Student: The target is a KTSC domain-containing protein from Pseudomonadota, possibly just one domain of it: MDRYKNLSGQSNVVAYELAQGSISVEFASGTYRTYVYDSNRPGPVMVAELQRLAVAGRGLNSYISSVVKSNFSRKY

The starting binder is an antibody Fv: VH: QITLKESGPTLVKPTQTLTLTCTFSGFSLSDPGVVMSWIRQPPGKALEWLASIGASGFQLYNPSLKSRLTVTKDTSKNQVVLTMTNMDPVDTATYYCARMYTNNLDYWGQGTLVTVSS VL: DIQMTQSPSSLSTSVGDRVTITCRASQDISNKLAWYQQKPGKAPKLLIYDASTLQSGVASRFSGSGSGTDFTFTISSLQPEDVATYFCQQYHTLPFTFGQGTKLEIK

This is the structural model for those sequences.
């Protein structure tokens, strides 16, 4: 997993892993849960934006909470 | 009530740049999950997705046309703009803008026919 | 790119008949398939998404099924206002791709 830059300093996202057509996101709060977003859920447009925001280091958690919400493929 | 309308030239000469504007009402591009898309349909052929743009300004392009396409937005005017360079007669089509919500193209404009001819 | 192939390319049938149109994807698209209706000179209208979910405000005579690569669109009892071209679209993998359409006419 790659470290999330957390440029705002206030994101609960700690890490992510990019793959073709998917992204895994690790959160700090709770039990350090990992969420997988792929072509099935939430689909390729939202995955592309999730990947862009992850690399950018800003806005990823906000996009998840306001747009993607519970539309993930898998949760650990 | 949600409406979308495409505007721009209906006749373009080969090599010219096409600029189309989609003006919409009944929603904002800043609404969560809204993405605006451009799709075209050549006469008698399948629809072809061209580009999409979201609230953050992120842009997605059909790779086969990416070098010729630019999509931009003006959220305060409820507009998105498509620019397509180096037009050719094979680019003659009806051009649609559509709203994408949660991956589905749920509202479409009426379309505008663009003819590329000398 | 994922190719979407529809069958038949055209269909002529009677009011009240059951209509079946199929769509095949060149690779697995899960259930990420939509069906559209397009009347002459009009914009496409979304009827069904996620292969089988009816869009709000769409008549219950329209239905869809399938997953993976093979999908079916059905009109249970054809009405005069259903004369249109119907096409599928996959939204599993970019670029989004569309079927070539099925033109539906009444005898």

Where do they meet?

Tutor: Numbering runs sequentially along each chain. In CDR-H2, heavy-chain Phe58 and Leu60 lie against a target helix bearing Val45, Ala48, Glu49 and Arg52, and heavy-chain Ser56 hydrogen-bonds to the last two. Light-chain Leu94 and Phe96 cover target Pro44 and Val45. Light-chain Ser30, Lys32 and His92, with heavy-chain Asn103, hydrogen-bond to a target loop at Ser39, Asn40 and Pro42.

All structures and effects on binding here are computed, not measured. Each variant is compared with the template, the best design so far.

Student: Is it correct that heavy-chain Leu60Tyr outperforms the template?

Tutor: No, it is predicted to bind far worse. Leucine rests on target Val45 and Ala48, two small nonpolar side chains. With tyrosine, the complex cannot be modelled reliably, so the new contacts are unknown. A large ring with a polar tip may fit this patch poorly.

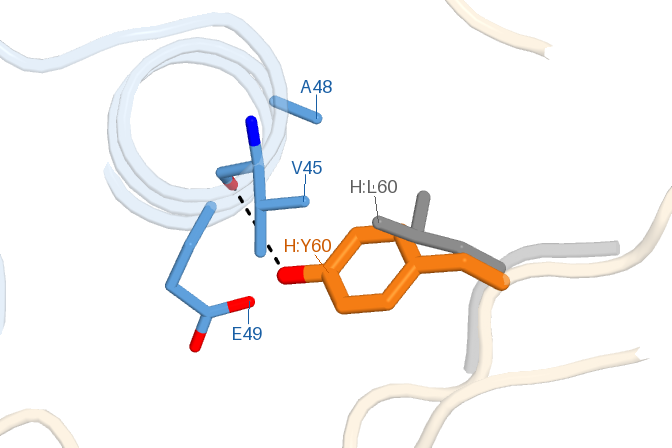
Heavy-chain Leu60Tyr, with the old side chain gray, the new one orange, and target Val45, Ala48 and Glu49 blue. Dashes in these pictures mark polar contacts in a single prediction; the text follows the consensus of the predictions, so the two can differ.

Student: Predict the consequence of heavy-chain Ser56Tyr for target engagement.

Tutor: Probably no change. Serine's hydrogen bonds to target Glu49 and Arg52 give way to packing between the new ring and target Tyr63. The aromatic contact may roughly repay the lost polar ones. The template keeps serine.

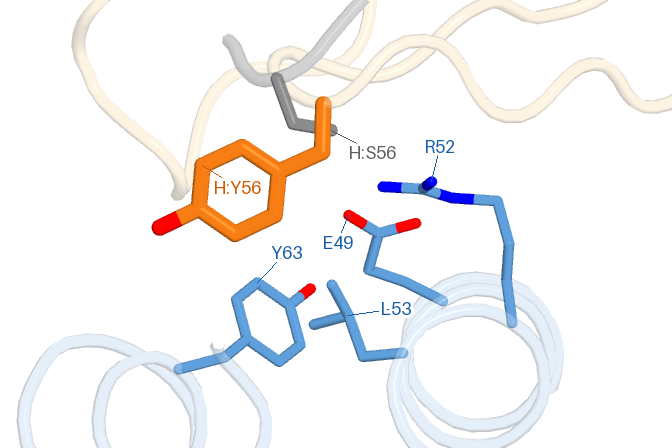
Heavy-chain Ser56Tyr beside target Glu49, Arg52, Leu53 and Tyr63.

Student: Is the heavy-chain Pro32Ser variant a tighter or a looser binder?

Tutor: Neither; predicted affinity about matches the template. This CDR-H1 proline only grazes target Ser66 and Val67, and serine makes no lasting contact, so little seems to be at stake. Heavy-chain Ser56 also loses its hydrogen bond to target Arg52, without evident cost. Proline stays.

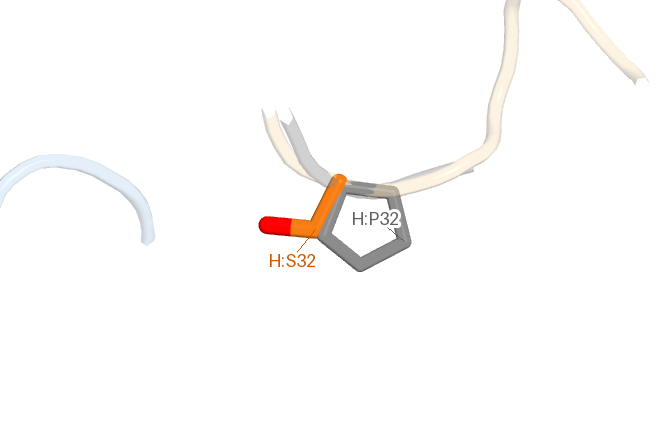
Heavy-chain Pro32Ser, with the old binder laid onto the new pose and no target residue near enough to draw.

Student: Does heavy-chain Leu60Met weaken or strengthen the grip on the target?

Tutor: It weakens the predicted grip greatly. Leucine's packing against target Val45 and Ala48 gives way to an uncertain binding arrangement. Methionine is also hydrophobic, but longer and more flexible, which suggests that leucine's compact, branched shape matters.

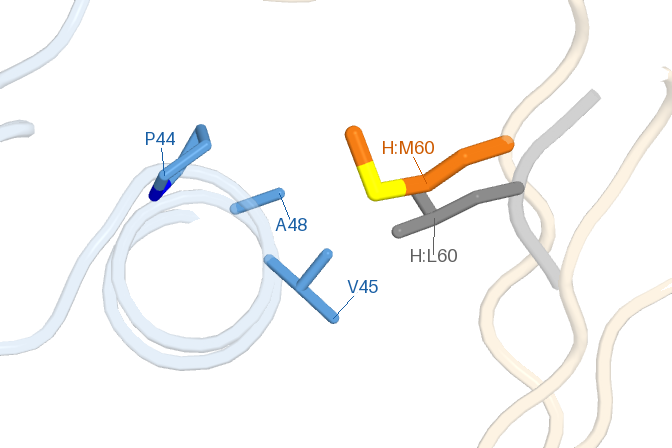
Heavy-chain Leu60Met beside target Pro44, Val45 and Ala48.

Student: Does heavy-chain Phe58Tyr weaken binding?

Tutor: Yes, it is predicted to. Phenylalanine lies across target Val45, Glu49 and Arg52, while the tyrosine variant has no dependable placement. The only addition is a hydroxyl, which may lack room or be costly to bury, though there are no contacts to confirm either idea.

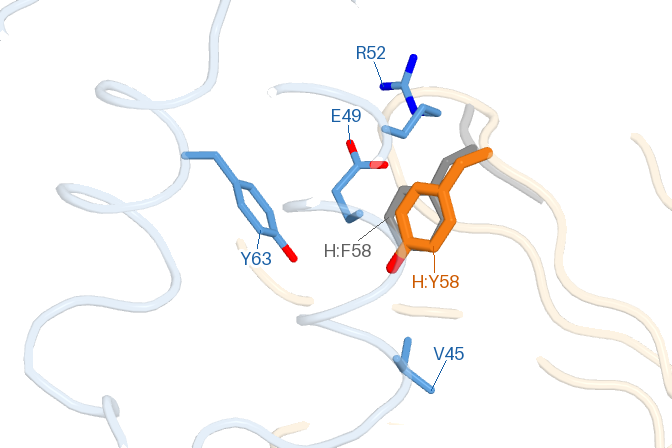
Heavy-chain Phe58Tyr beside target Val45, Glu49, Arg52 and Tyr63.

Student: Would you say light-chain His92Tyr outperforms the template?

Tutor: Yes, by a large predicted margin, and this variant becomes the template. In CDR-L3, both residues pack against target Ser39 and hydrogen-bond to it through their own backbone. The contacts are alike, so they do not explain the gain.

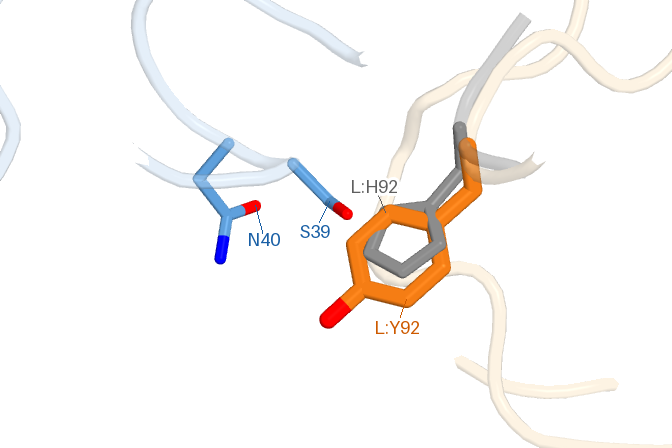
Light-chain His92Tyr beside target Ser39 and Asn40.

Student: What should heavy-chain Phe58Leu do to target engagement?

Tutor: Stronger engagement is expected, and the change is carried forward. The ring touches target Val45, Glu49 and Arg52, whereas leucine settles against Ala48 and Glu49. Elsewhere, heavy-chain Ser56 gains a backbone hydrogen bond to target Arg52, and light-chain Tyr92 gains packing against target Asn40. A smaller hydrophobic side chain may let the binder sit more snugly.

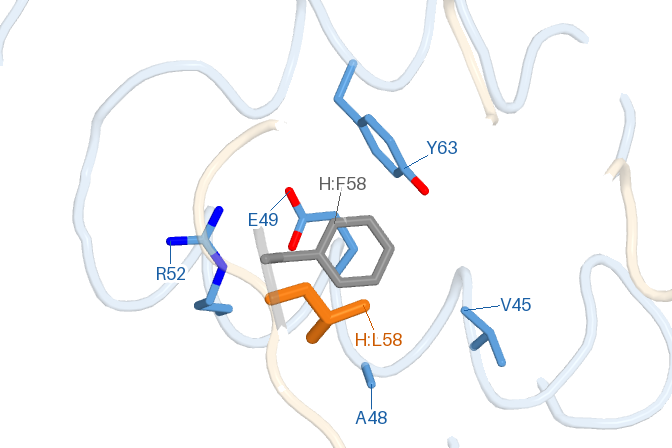
Heavy-chain Phe58Leu beside target Val45, Ala48, Glu49 and Arg52.

Student: Relative to that template, is heavy-chain Leu58Lys tighter or looser?

Tutor: Far looser, by prediction. Lysine lies along target Glu49 and Arg52 but gives up leucine's contact with Ala48. Heavy-chain Leu60 also leaves that alanine, and heavy-chain Ser56 loses its backbone bond to target Arg52. Although a nearby glutamate might seem inviting, no salt bridge appears, and the arginine may repel the added positive charge.

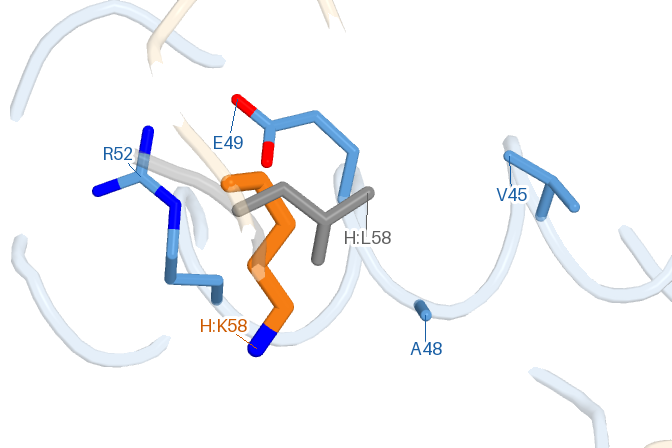
Heavy-chain Leu58Lys beside target Val45, Ala48, Glu49 and Arg52.

Student: Does heavy-chain Gly54Leu loosen or strengthen the grip?

Tutor: It greatly strengthens the computed grip, and joins the template. Glycine, with no side chain, makes no consistent contact from this CDR-H2 position. Leucine reaches target Val45 and Glu49, plausibly filling empty space beside the helix; even glutamate offers nonpolar carbons to lean on.

Other contacts shift too. Heavy-chain Pro32 now packs against target Val67, and heavy-chain Leu58 against target Arg52. Heavy-chain Ser56 loses its backbone bond to that arginine and heavy-chain Leu60 leaves target Ala48, losses that the new packing apparently outweighs.

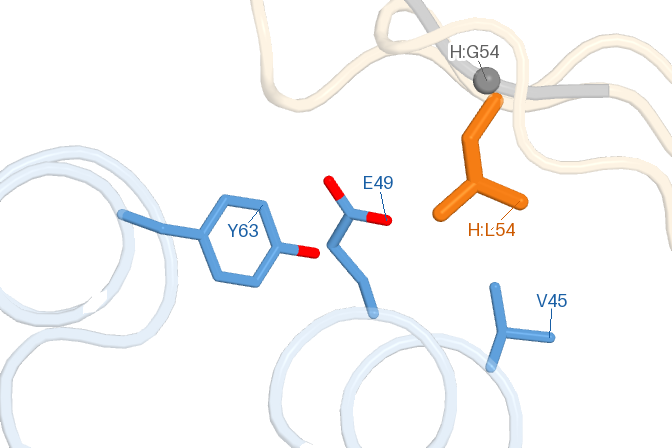
Heavy-chain Gly54Leu beside target Val45, Glu49 and Tyr63.

Student: Does heavy-chain Ser56Arg weaken binding?

Tutor: Yes, predicted binding falls sharply. Serine hydrogen-bonds to target Glu49 and Arg52, whereas arginine only brushes those two and target Gly59. It is probably too long to reproduce serine's bonds, and it brings a positive charge near the target's own arginine.

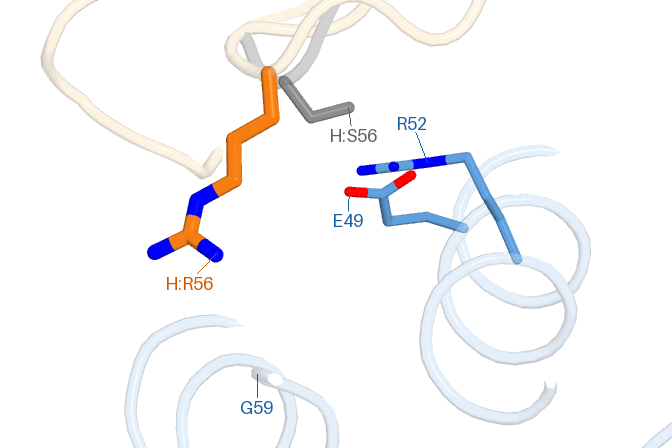
Heavy-chain Ser56Arg beside target Glu49, Arg52 and Gly59.

Student: Is it correct that the reversal, light-chain Tyr92His, outperforms the template?

Tutor: No, predicted performance is on par. Both rings pack against target Ser39 and Asn40. Histidine drops the backbone bond to Ser39 and hydrogen-bonds to Asn40, while light-chain Ser30 loses its own bond to that asparagine. Tyrosine stays, but its earlier large advantage does not recur, so its value may depend on the rest of the interface.

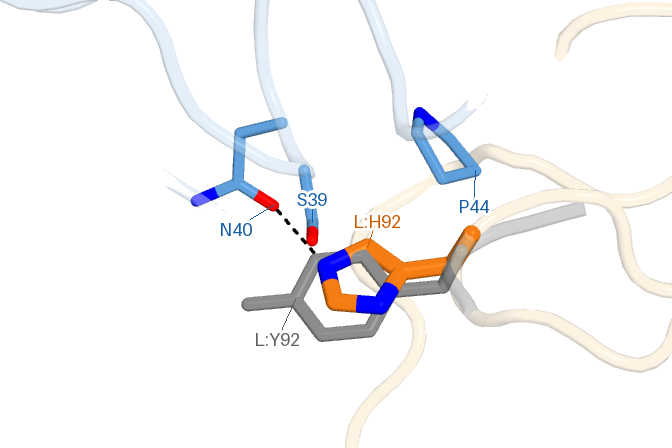
Light-chain Tyr92His beside target Ser39, Asn40 and Pro44.

Student: Predict how light-chain Ser30Tyr affects engagement.

Tutor: Essentially no change is expected. This CDR-L1 serine hydrogen-bonds to target Asn40, and tyrosine packs against the same residue instead. One kind of contact seems to substitute for the other, and the template retains serine.

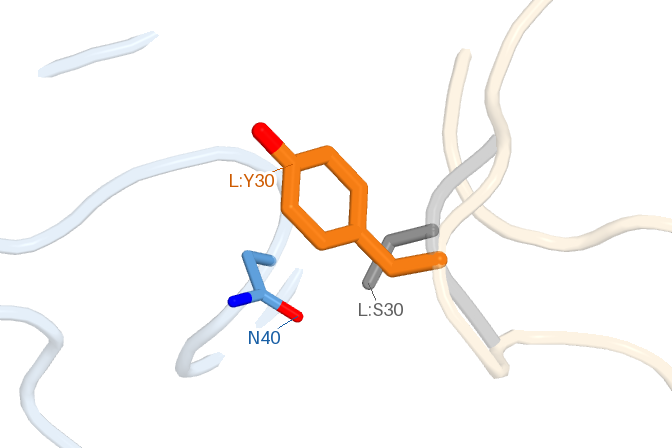
Light-chain Ser30Tyr beside target Asn40.

Student: Does heavy-chain Pro32Tyr make a tighter or a looser binder?

Tutor: A looser one, as modelled. Proline rests on target Val67 in this template. Tyrosine keeps that contact and adds a hydrogen bond to the valine's backbone, but light-chain Tyr92 loses its packing against target Asn40. The larger residue may shift the binder, so that a local gain costs more elsewhere.

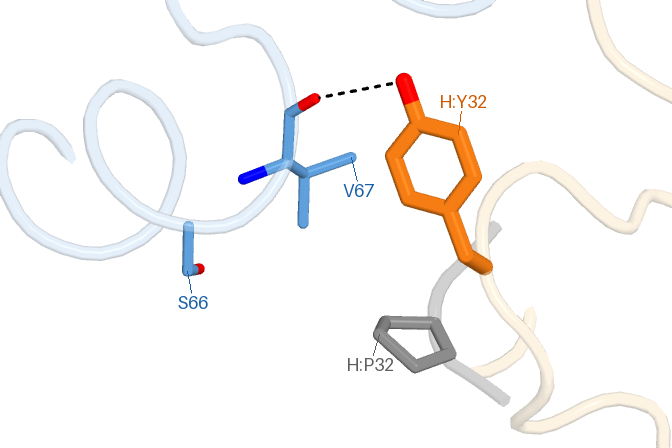
Heavy-chain Pro32Tyr beside target Ser66 and Val67, with the old binder laid onto the new pose.

Student: Is the grip weakened or strengthened by heavy-chain Leu60Trp?

Tutor: Greatly weakened, the prediction says. Leucine now touches only target Val45, yet replacing it with tryptophan leaves no trustworthy model of the complex. Bulk could contribute, but since methionine also fares badly, a need for leucine's particular shape is the likelier reading.

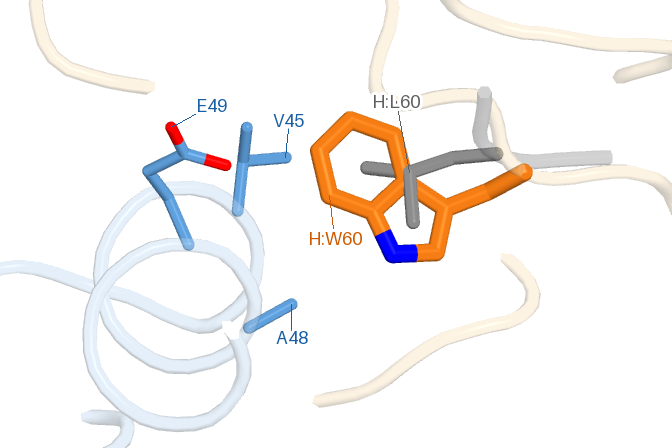
Heavy-chain Leu60Trp beside target Val45, Ala48 and Glu49.

Student: Does heavy-chain Leu54Met weaken binding?

Tutor: Yes, computed binding is weaker. Leucine contacts both target Val45 and Glu49, while methionine keeps only Glu49. Heavy-chain Pro32 also comes away from target Val67. Leucine's branched end seems to cover the helix in a way that an unbranched chain does not.

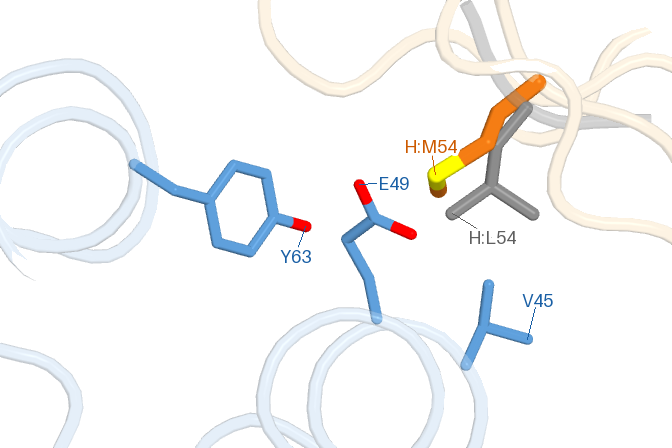
Heavy-chain Leu54Met beside target Val45, Glu49 and Tyr63.

Student: Is it fair to say heavy-chain Ser56Lys outperforms the template?

Tutor: No, it is predicted to underperform. Serine's hydrogen bonds to target Glu49 and Arg52 are lost, and lysine only skims both residues. Like arginine, it is long and positive, and it apparently offers nothing in return, whereas tyrosine finds packing in an earlier template.

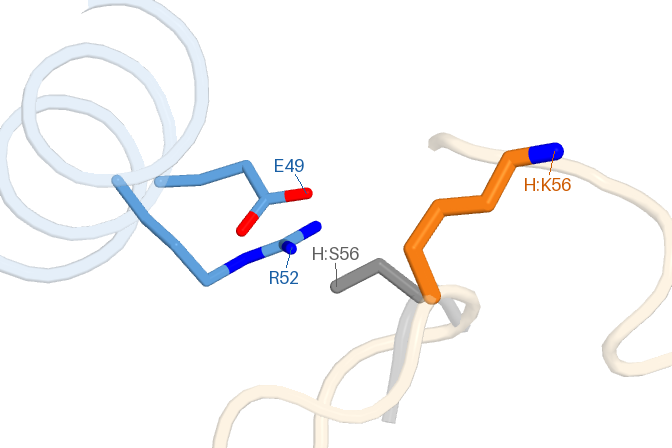
Heavy-chain Ser56Lys beside target Glu49 and Arg52.

Student: Which design is best overall?

Tutor: The one carrying light-chain His92Tyr with heavy-chain Phe58Leu and Gly54Leu. It is predicted to bind far better than the start, and its interface is modelled with confidence. Its sequence is: VH: QITLKESGPTLVKPTQTLTLTCTFSGFSLSDPGVVMSWIRQPPGKALEWLASILASGLQLYNPSLKSRLTVTKDTSKNQVVLTMTNMDPVDTATYYCARMYTNNLDYWGQGTLVTVSS VL: DIQMTQSPSSLSTSVGDRVTITCRASQDISNKLAWYQQKPGKAPKLLIYDASTLQSGVASRFSGSGSGTDFTFTISSLQPEDVATYFCQQYYTLPFTFGQGTKLEIK

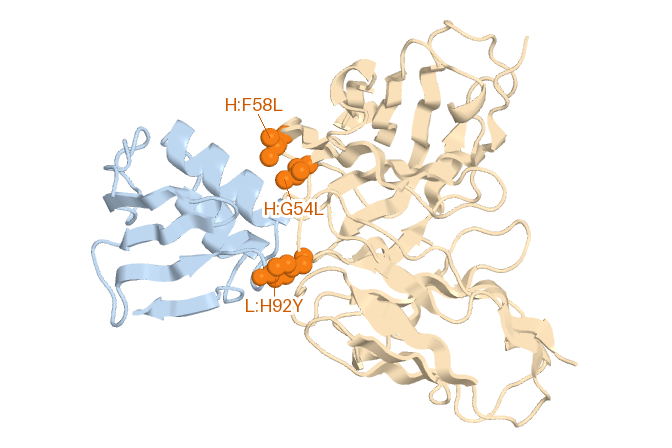
The whole final complex, with the target pale blue, the binder pale orange, and side chains that differ from the start as orange spheres.

Student: What does this target want from a binder?

Tutor: The predictions favor leucines at heavy-chain 54, 58 and 60, together covering target Val45, Ala48, Glu49 and Arg52 along the helix. Shape appears to count as well as hydrophobicity: leucine beats methionine at 54 and 60, and phenylalanine at 58. Beside them, heavy-chain 56 suits a small serine that hydrogen-bonds to both charged residues, though tyrosine does about as well in the starting design.

The contacts with the target loop at Ser39 and Asn40 look more tolerant. Light-chain 30 accepts serine or tyrosine, and light-chain 92 favors tyrosine in one setting but accepts histidine in another. Heavy-chain Val35 and Asn103 and light-chain Lys32, Leu94 and Phe96 also contact the target, but no variant tests them.

The predictions argue against replacing heavy-chain Leu60, leaving heavy-chain 54 without a side chain, putting tyrosine at heavy-chain 32 or 58, or placing long, positive side chains at heavy-chain 56 or 58, where target Glu49 has Arg52 as its neighbor.